Researcher: The target is a PqqD family protein from Eubacteriales: MKYKIKEGFVVRTVAAQTVAVPVGKRTTELHGVITLNESGCILWKALEKGMDIEQLTALLVEQYEVEPDQAKKDVENFLESLREQKVLL

The starting nanobody, numbered sequentially, is: DVQLVESGGGLVQPGGSLRLSCAASGRSVSDIIMGWFRQAPGKEREFVVAIDWDGGSFDAVSLEGRFTISRDNAKNTVYLQINSLRPEDTAVYYCASLEPGSRPPFGMTVWRYYWGQGTLVTVSS

Here is the predicted structure of the unmutated complex.
Amino acid sequence: MKYKIKEGFVVRTVAAQTVAVPVGKRTTELHGVITLNESGCILWKALEKGMDIEQLTALLVEQYEVEPDQAKKDVENFLESLREQKVLL
Amino acid sequence: DVQLVESGGGLVQPGGSLRLSCAASGRSVSDIIMGWFRQAPGKEREFVVAIDWDGGSFDAVSLEGRFTISRDNAKNTVYLQINSLRPEDTAVYYCASLEPGSRPPFGMTVWRYYWGQGTLVTVSS
Repeated sequence: MKYKIKEGFVVRTVAAQTVAVPVGKRTTELHGVITLNESGCILWKALEKGMDIEQLTALLVEQYEVEPDQAKKDVENFLESLREQKVLL
Repeated sequence: DVQLVESGGGLVQPGGSLRLSCAASGRSVSDIIMGWFRQAPGKEREFVVAIDWDGGSFDAVSLEGRFTISRDNAKNTVYLQINSLRPEDTAVYYCASLEPGSRPPFGMTVWRYYWGQGTLVTVSS
């Protein structure tokens, strides 16, 4: 199953932080903003194109030499949080 | 937690300028993201501009740079400077503070808005 971020977020890097800001219709669904660290940016950008859990997990394993099981849990936590904020299609 | 009091709204002529103030208590404005939203009658609340703790700011592109946010840490206050006012800028302007959740998820922090009661700006020809 592939996951994809909804349209309607503006992403900017300000003072070494990356911020995703809802605009238009998204402001009625997410009443706030999301800041992303380096790992979060990697996953966010991948999700803009659409990816499944295995692809996202591989991105973290390749970049950080983390154990695959831990990377999968991190990806699942990231996706669950995005779903809660109504960020995913 | 945080309390926000907006002031400075009023009646202005088109082409004029106005400076809104937002006094914060309960949190330091230097530790959080502060912003301004507005809501015109019958419309959805829309983002105007925000400033982070390091002084970086970002605004809504549709507002053509006429809205500038600034911060005075000593007074724990943020300001909204509105220039070249137009009738469509008539709205209630809300100050917002963004508060993080207590348990950040992997790779992100989710910030939630907390609102003041708003101050009305009317632009009348």

The structures and effects discussed here are a structural model's predictions, unverified by measurement.

Researcher: If the nanobody adopts Asp52→Ile, is that worth keeping for binding?

Modeller: Yes, predicted binding improves. In CDR2, aspartate only grazes target Val14 and Ala15, whereas isoleucine rests against Val14. A hydrocarbon side chain probably suits that nonpolar neighbour better than a charge. This becomes the parent sequence.

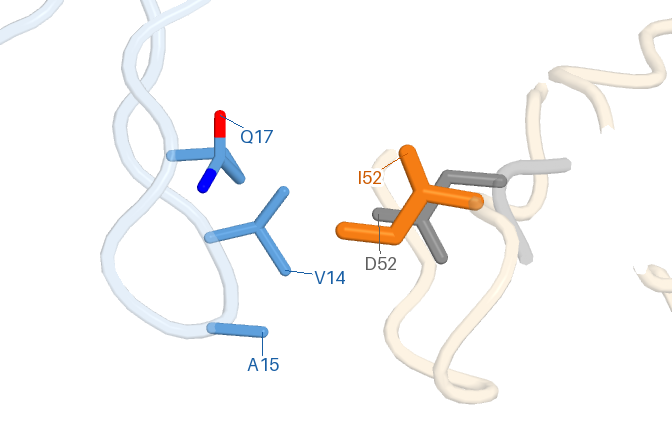
Asp52→Ile near target Val14, Ala15 and Gln17, with the old side chain gray, the new one orange and target residues blue. Only one of the repeated predictions is pictured each time, with dashes for its possible hydrogen bonds; a bond that most other predictions lack is treated as absent in the text.

Researcher: Would you expect Gly107→Arg/Thr109→Leu to destabilise the complex?

Modeller: Yes, probably severely. Both CDR3 positions keep their backbone hydrogen bonds, and arginine adds a salt bridge to target Asp74. But binder Phe106 loses target Ser39, Leu43 and Leu60, suggesting that arginine crowds its site.

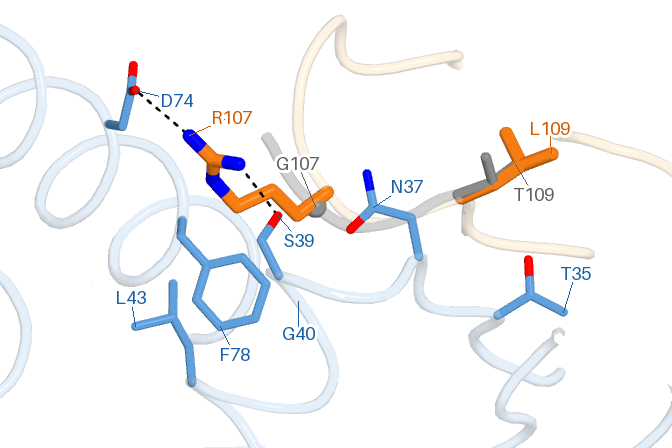
Gly107→Arg/Thr109→Leu near target Thr35, Asn37, Ser39 and Asp74.

Researcher: In the model, does Ile52→Thr/Gly56→Asp tighten or loosen the complex?

Modeller: It loosens the modelled complex. Asp56 meets target Val14 and hydrogen-bonds to Ala15's backbone, but the smaller, more polar Thr52 scarcely reaches Val14, which may cost more.

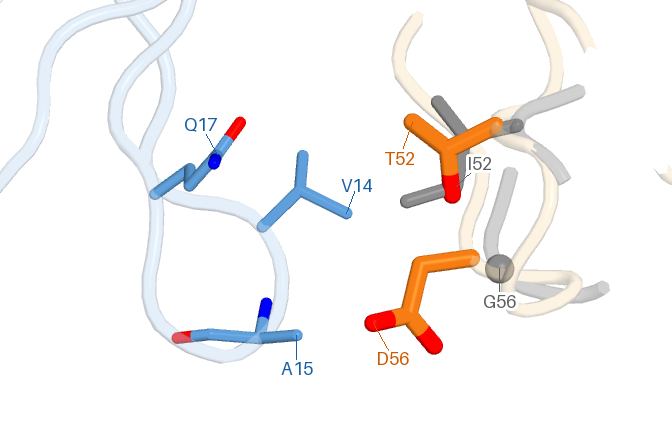
Ile52→Thr/Gly56→Asp near target Val14 and Ala15.

Researcher: Is Asp54→Gly/Trp111→Leu worth keeping?

Modeller: No, predicted binding declines. Glycine gives up a faint contact with target Ala15. Leu111 still lies against target Val33 and Thr35, but cannot make tryptophan's side-chain hydrogen bond to Thr35, a plausible contributor.

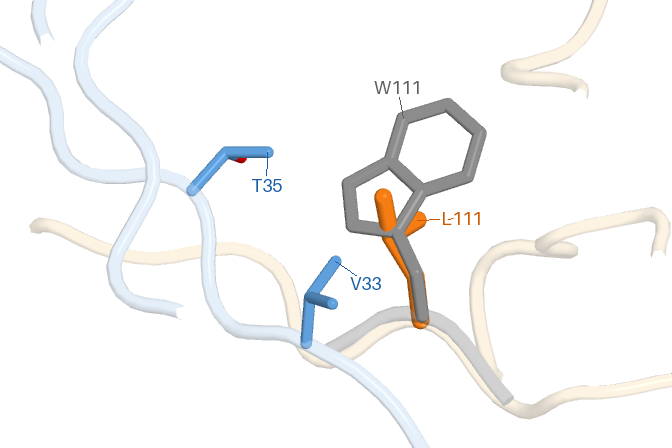
Trp111→Leu beside target Val33 and Thr35.

Researcher: Should Ser57→Ala/Pro104→Phe destabilise the complex?

Modeller: No, it is likely stabilised. Position 57 only brushes target Val14 either way. Unlike proline, Phe104 reaches target Ser81, taking over from binder Pro105. Binder Phe106 also trades target Asn77 for hydrogen bonds to Asn37 and contact with Gly40. The loop may sit better, though neither substitution is isolated. Both enter the parent sequence.

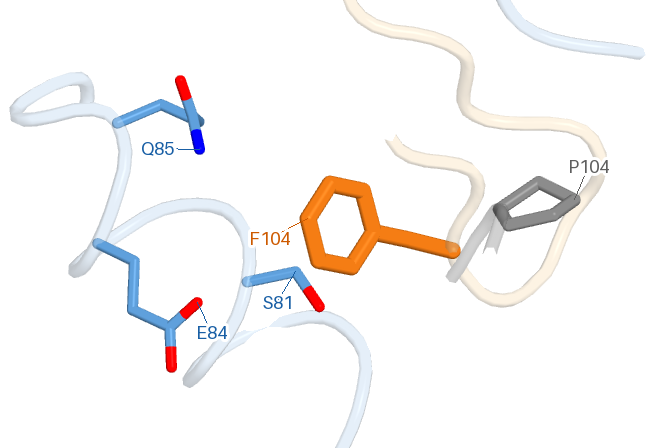
Pro104→Phe near target Ser81, Glu84 and Gln85.

Researcher: Does Gly56→Asn/Tyr113→Asp tighten or loosen things?

Modeller: It greatly loosens the modelled complex. Asn56 meets target Val14, but Asp113 loses tyrosine's contact with target Val33. Binder Ile52 and Trp53 also release target Val14 and Gln17, and binder Phe106 loses a backbone hydrogen bond, so the disturbance looks widespread.

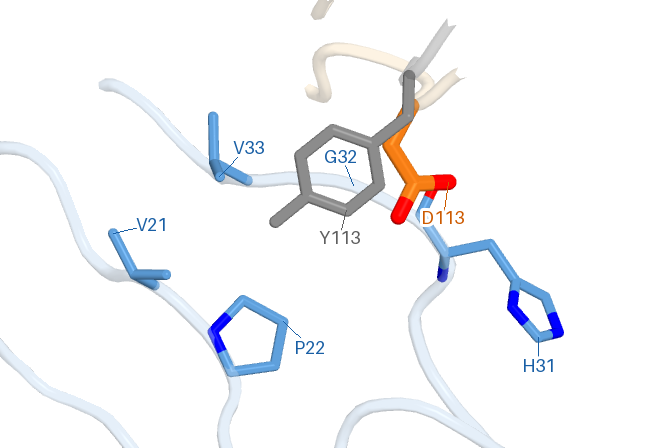
Tyr113→Asp near target His31, Gly32 and Val33.

Researcher: Would Phe104→Tyr be worth adopting?

Modeller: Not especially; predicted binding barely changes, so phenylalanine stays. The ring still meets target Ser81, and the hydroxyl adds hydrogen bonds to Glu84 and Gln85. These may simply replace bonds to water.

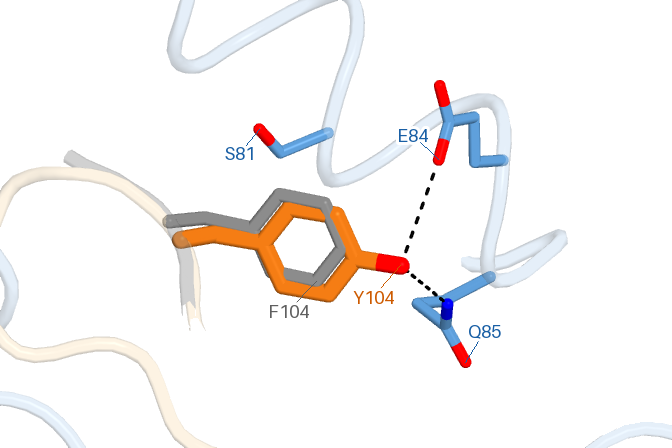
Phe104→Tyr beside target Ser81, Glu84 and Gln85.

Researcher: Do you expect Gly56→Phe/Thr109→His to destabilise the complex?

Modeller: Yes, a large loss is predicted. His109 retains the backbone bond to target Thr35, and Phe56 reaches target Val10 and Arg12. However, binder Ile52 and Phe58 lose target Val14, and Trp53 loses target Gln17. The added bulk may displace CDR2.

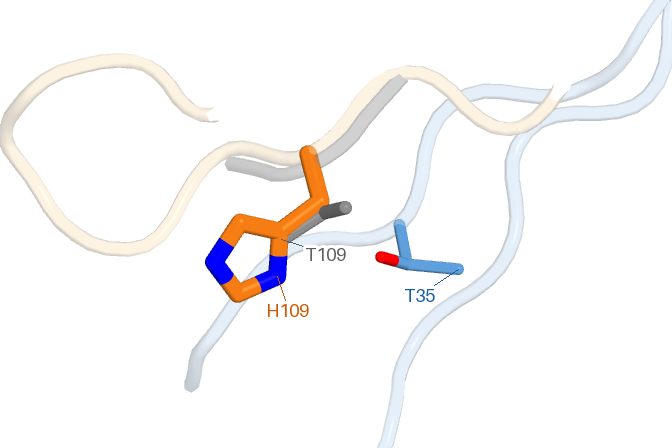
Thr109→His beside target Thr35.

Researcher: Is the complex tighter or looser with Leu98→Tyr?

Modeller: Looser, in the model. This CDR3 tyrosine keeps leucine's contact with target Val33 and adds Gly32, while binder Phe58 loses target Val14. Perhaps the ring fits awkwardly among its present neighbours.

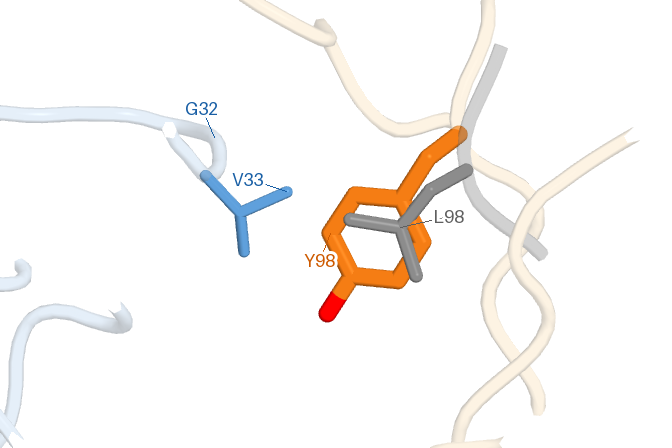
Leu98→Tyr beside target Gly32 and Val33.

Researcher: Does Gly56→Trp/Met108→Leu earn a place?

Modeller: No, computed binding declines. Trp56 covers target Val14 and Ala15. Leu108 keeps target Leu36, Phe78 and Leu82 but loses Ile34 and Ser81. Methionine's longer, flexible chain may fill this largely hydrophobic site better.

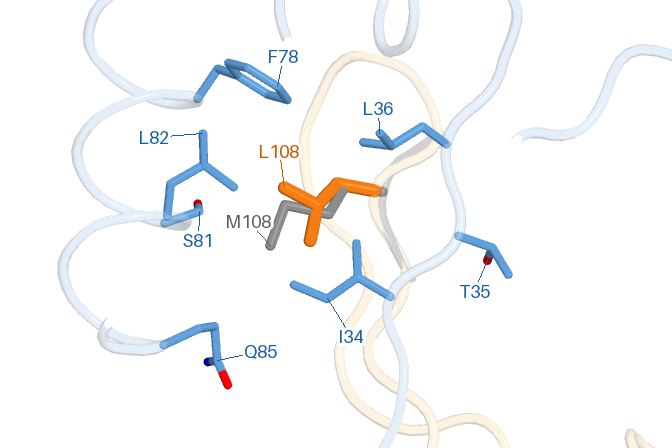
Met108→Leu among target Ile34, Leu36, Phe78, Ser81 and Leu82.

Researcher: Would Asp59→Phe/Tyr113→Leu destabilise the complex?

Modeller: Yes, very substantially in the prediction. Phe59 gains a hydrogen bond to target Arg12 through its backbone, but removes a negative charge near that arginine. Leu113 keeps target His31 and Gly32 but misses Val33. Either substitution could be responsible.

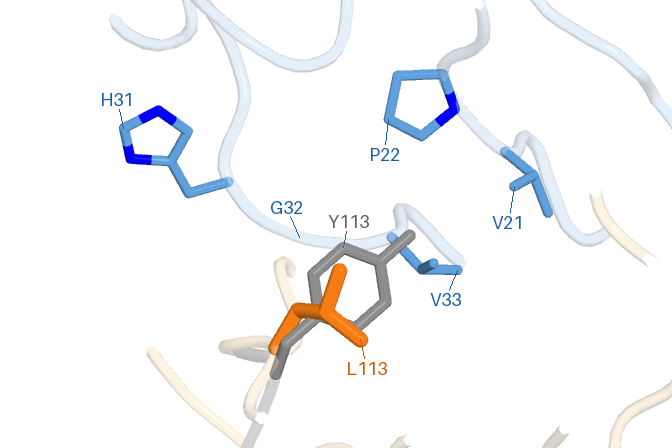
Tyr113→Leu near target His31, Gly32 and Val33.

Researcher: Does Leu98→Asp/Arg112→Lys tighten or loosen the complex?

Modeller: It loosens the predicted complex drastically, and the model finds no reliable binding arrangement, so new contacts are unknown. Arg112 only skims target His31 and Gly32 in the parent sequence, while Leu98 sits against target Val33, where a charge is plausibly costly.

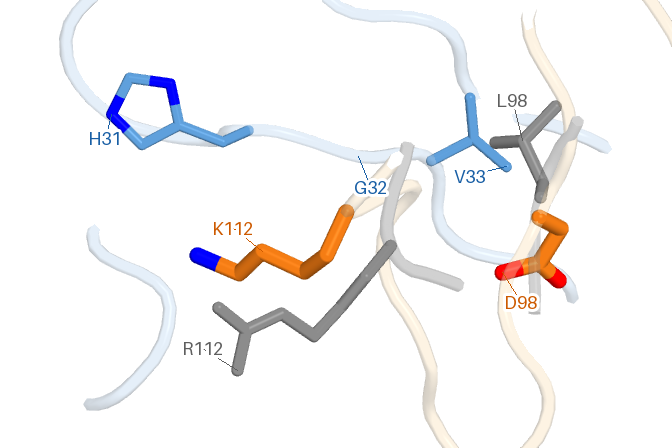
Leu98→Asp/Arg112→Lys overlaid on the parent sequence's pose, near target His31, Gly32 and Val33.

Researcher: Is Tyr113→Asp worth keeping by itself?

Modeller: No, predicted binding declines. Aspartate still touches target His31 and Gly32, but loses Val33 and the backbone hydrogen bond to His31. In this background, the ring may help seat the end of CDR3.

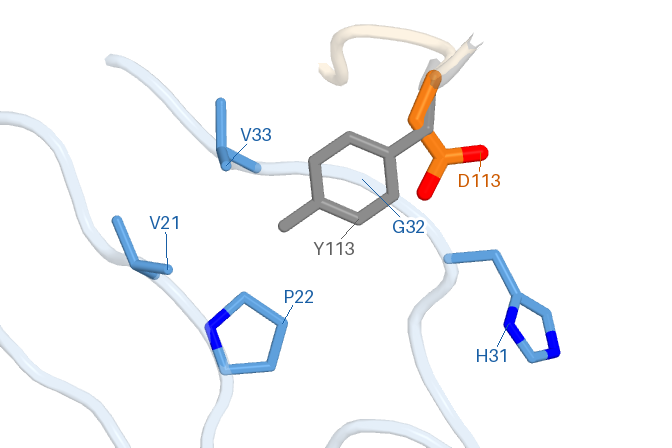
Tyr113→Asp alone, near target His31, Gly32 and Val33.

Researcher: Would you expect Leu98→His/Arg112→Lys to destabilise the complex?

Modeller: Yes, it is likely destabilised. Histidine still meets target Val33, and lysine remains marginal beside target His31 and Gly32, so the contacts don't explain the loss.

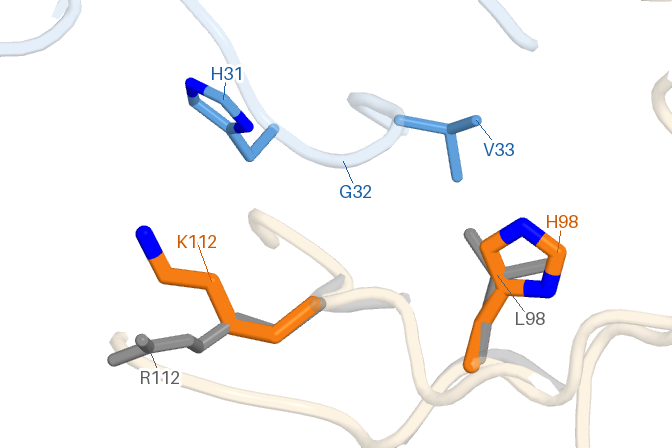
Leu98→His/Arg112→Lys near target His31, Gly32 and Val33.

Researcher: Which way does Phe106→Glu/Tyr113→Pro move the complex?

Modeller: It becomes far looser in the model. Phe106 occupies a pocket including target Leu43, Leu60, Asp74 and Phe78, which glutamate abandons, presumably being ill suited to hydrophobic walls and another acid. Pro113 has no backbone NH and loses the hydrogen bond to target His31. Binder Gly107 regains its bond to target Asn37, apparently little compensation.

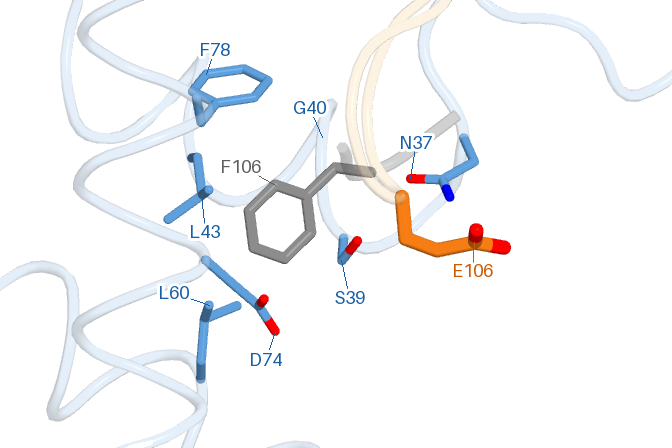
Phe106→Glu near target Asn37, Leu43, Leu60, Asp74 and Phe78.

Researcher: If Leu98→Tyr/Tyr113→Asp is adopted, is it worth keeping?

Modeller: Yes, predicted binding improves greatly, although each substitution alone is unfavourable. Tyr98 covers target Gly32 and Val33. Asp113 gives up Val33 but keeps its backbone bond to target His31 and adds a hydrogen bond to Gly32's backbone. Framework Phe47 also gains target Val10. Perhaps shrinking residue 113 makes room for Tyr98, which replaces the lost ring. This is the new parent sequence.

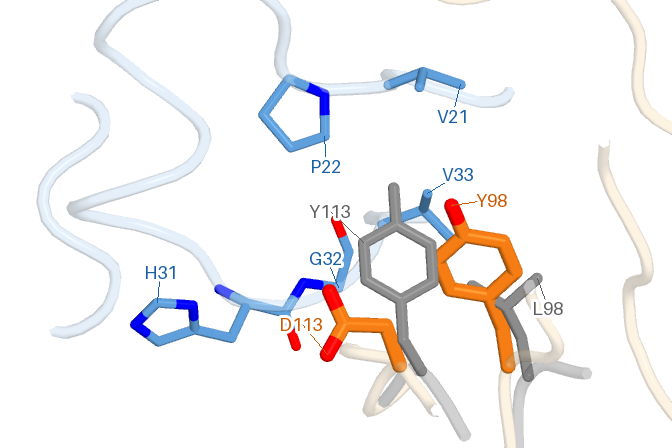
Leu98→Tyr/Tyr113→Asp near target His31, Gly32 and Val33.

Researcher: Is Phe58→Tyr/Arg112→Lys likely to destabilise the complex?

Modeller: Yes, a steep loss is expected. Tyr58 gains target Thr13 and a hydrogen bond to Gln17's backbone but leaves Val21, and Lys112 stays peripheral. Binder Ile52 loses target Val14, and Asp113 loses its bond to target Gly32. Satisfying the hydroxyl may pull the ring out of position.

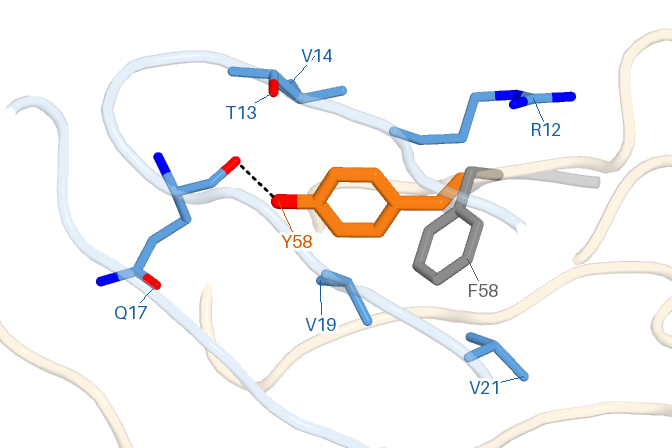
Phe58→Tyr among target Arg12, Val14, Gln17, Val19 and Val21.

Researcher: Does Asp59→Tyr/Thr109→Tyr tighten or loosen the complex?

Modeller: It loosens the modelled complex sharply. Tyr59 loses both aspartate's charge and the backbone hydrogen bond to target Arg12, while Tyr109 keeps the bond to target Thr35. Threonine favours extended backbones, so its loss may also matter.

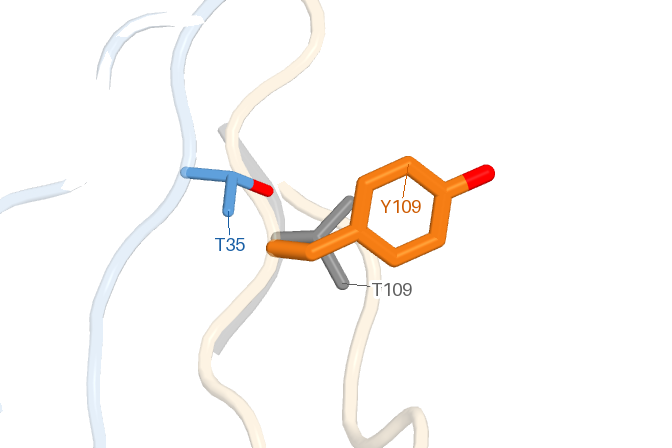
Thr109→Tyr beside target Thr35.

Researcher: Is Trp53→His/Asp113→Ser worth adopting?

Modeller: No, predicted binding declines. The smaller His53 hardly reaches target Gln17. Ser113 hydrogen-bonds to target His31 but loses Gly32, and binder Asp59 loses its bond to target Arg12. Both loops seem to give up some grip.

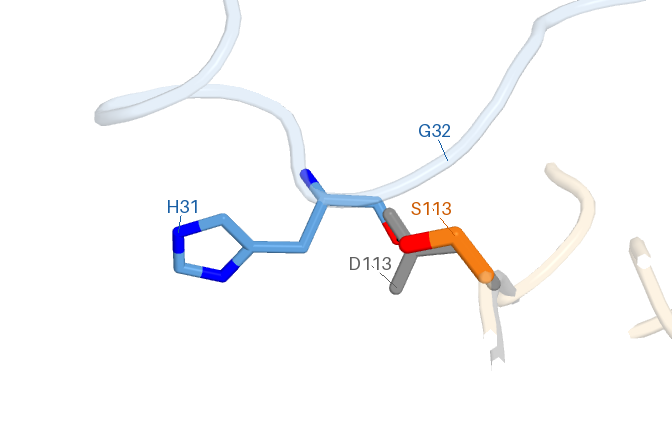
Asp113→Ser beside target His31 and Gly32.

Researcher: Which design is best overall?

Modeller: The one carrying Asp52→Ile/Ser57→Ala/Leu98→Tyr/Pro104→Phe/Tyr113→Asp, with a confidently modelled interface and far better predicted binding than the start: DVQLVESGGGLVQPGGSLRLSCAASGRSVSDIIMGWFRQAPGKEREFVVAIIWDGGAFDAVSLEGRFTISRDNAKNTVYLQINSLRPEDTAVYYCASYEPGSRFPFGMTVWRDYWGQGTLVTVSS

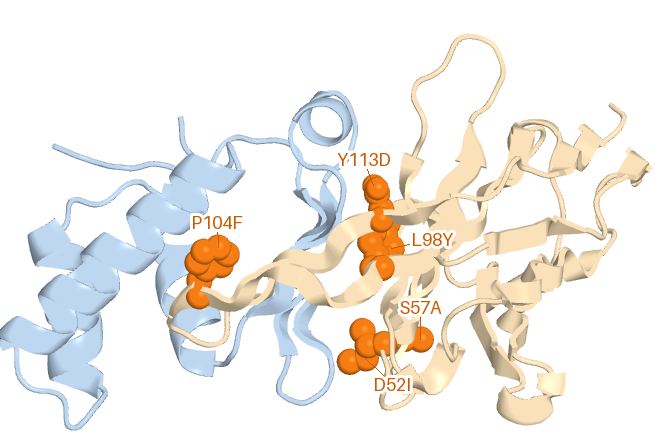
The final complex, with the target pale blue, the binder pale orange and side chains differing from the start as orange spheres.

Researcher: What does this target want from a binder?

Modeller: The predictions favour a CDR3 whose backbone pairs with target His31, Val33, Thr35 and Asn37, with Phe106 and Met108 filling hydrophobic sites around target Phe78. They favour an aromatic ring at 104, Trp111 for its hydrogen bond, and Tyr98 together with Asp113. In CDR2, nonpolar Ile52 and Phe58 suit the target's valines, while Trp53 meets target Gln17 and Asp59 meets target Arg12.

They disfavour acids at 98 or 106, and either half of the Tyr98 and Asp113 pair alone. Variants that enlarge Gly56, Gly107 or Thr109, or replace Asp59 or Arg112, also fare worse, though each carries a second substitution. Above all, the predictions favour preserving the hydrophobic fit over adding polar bonds at its expense.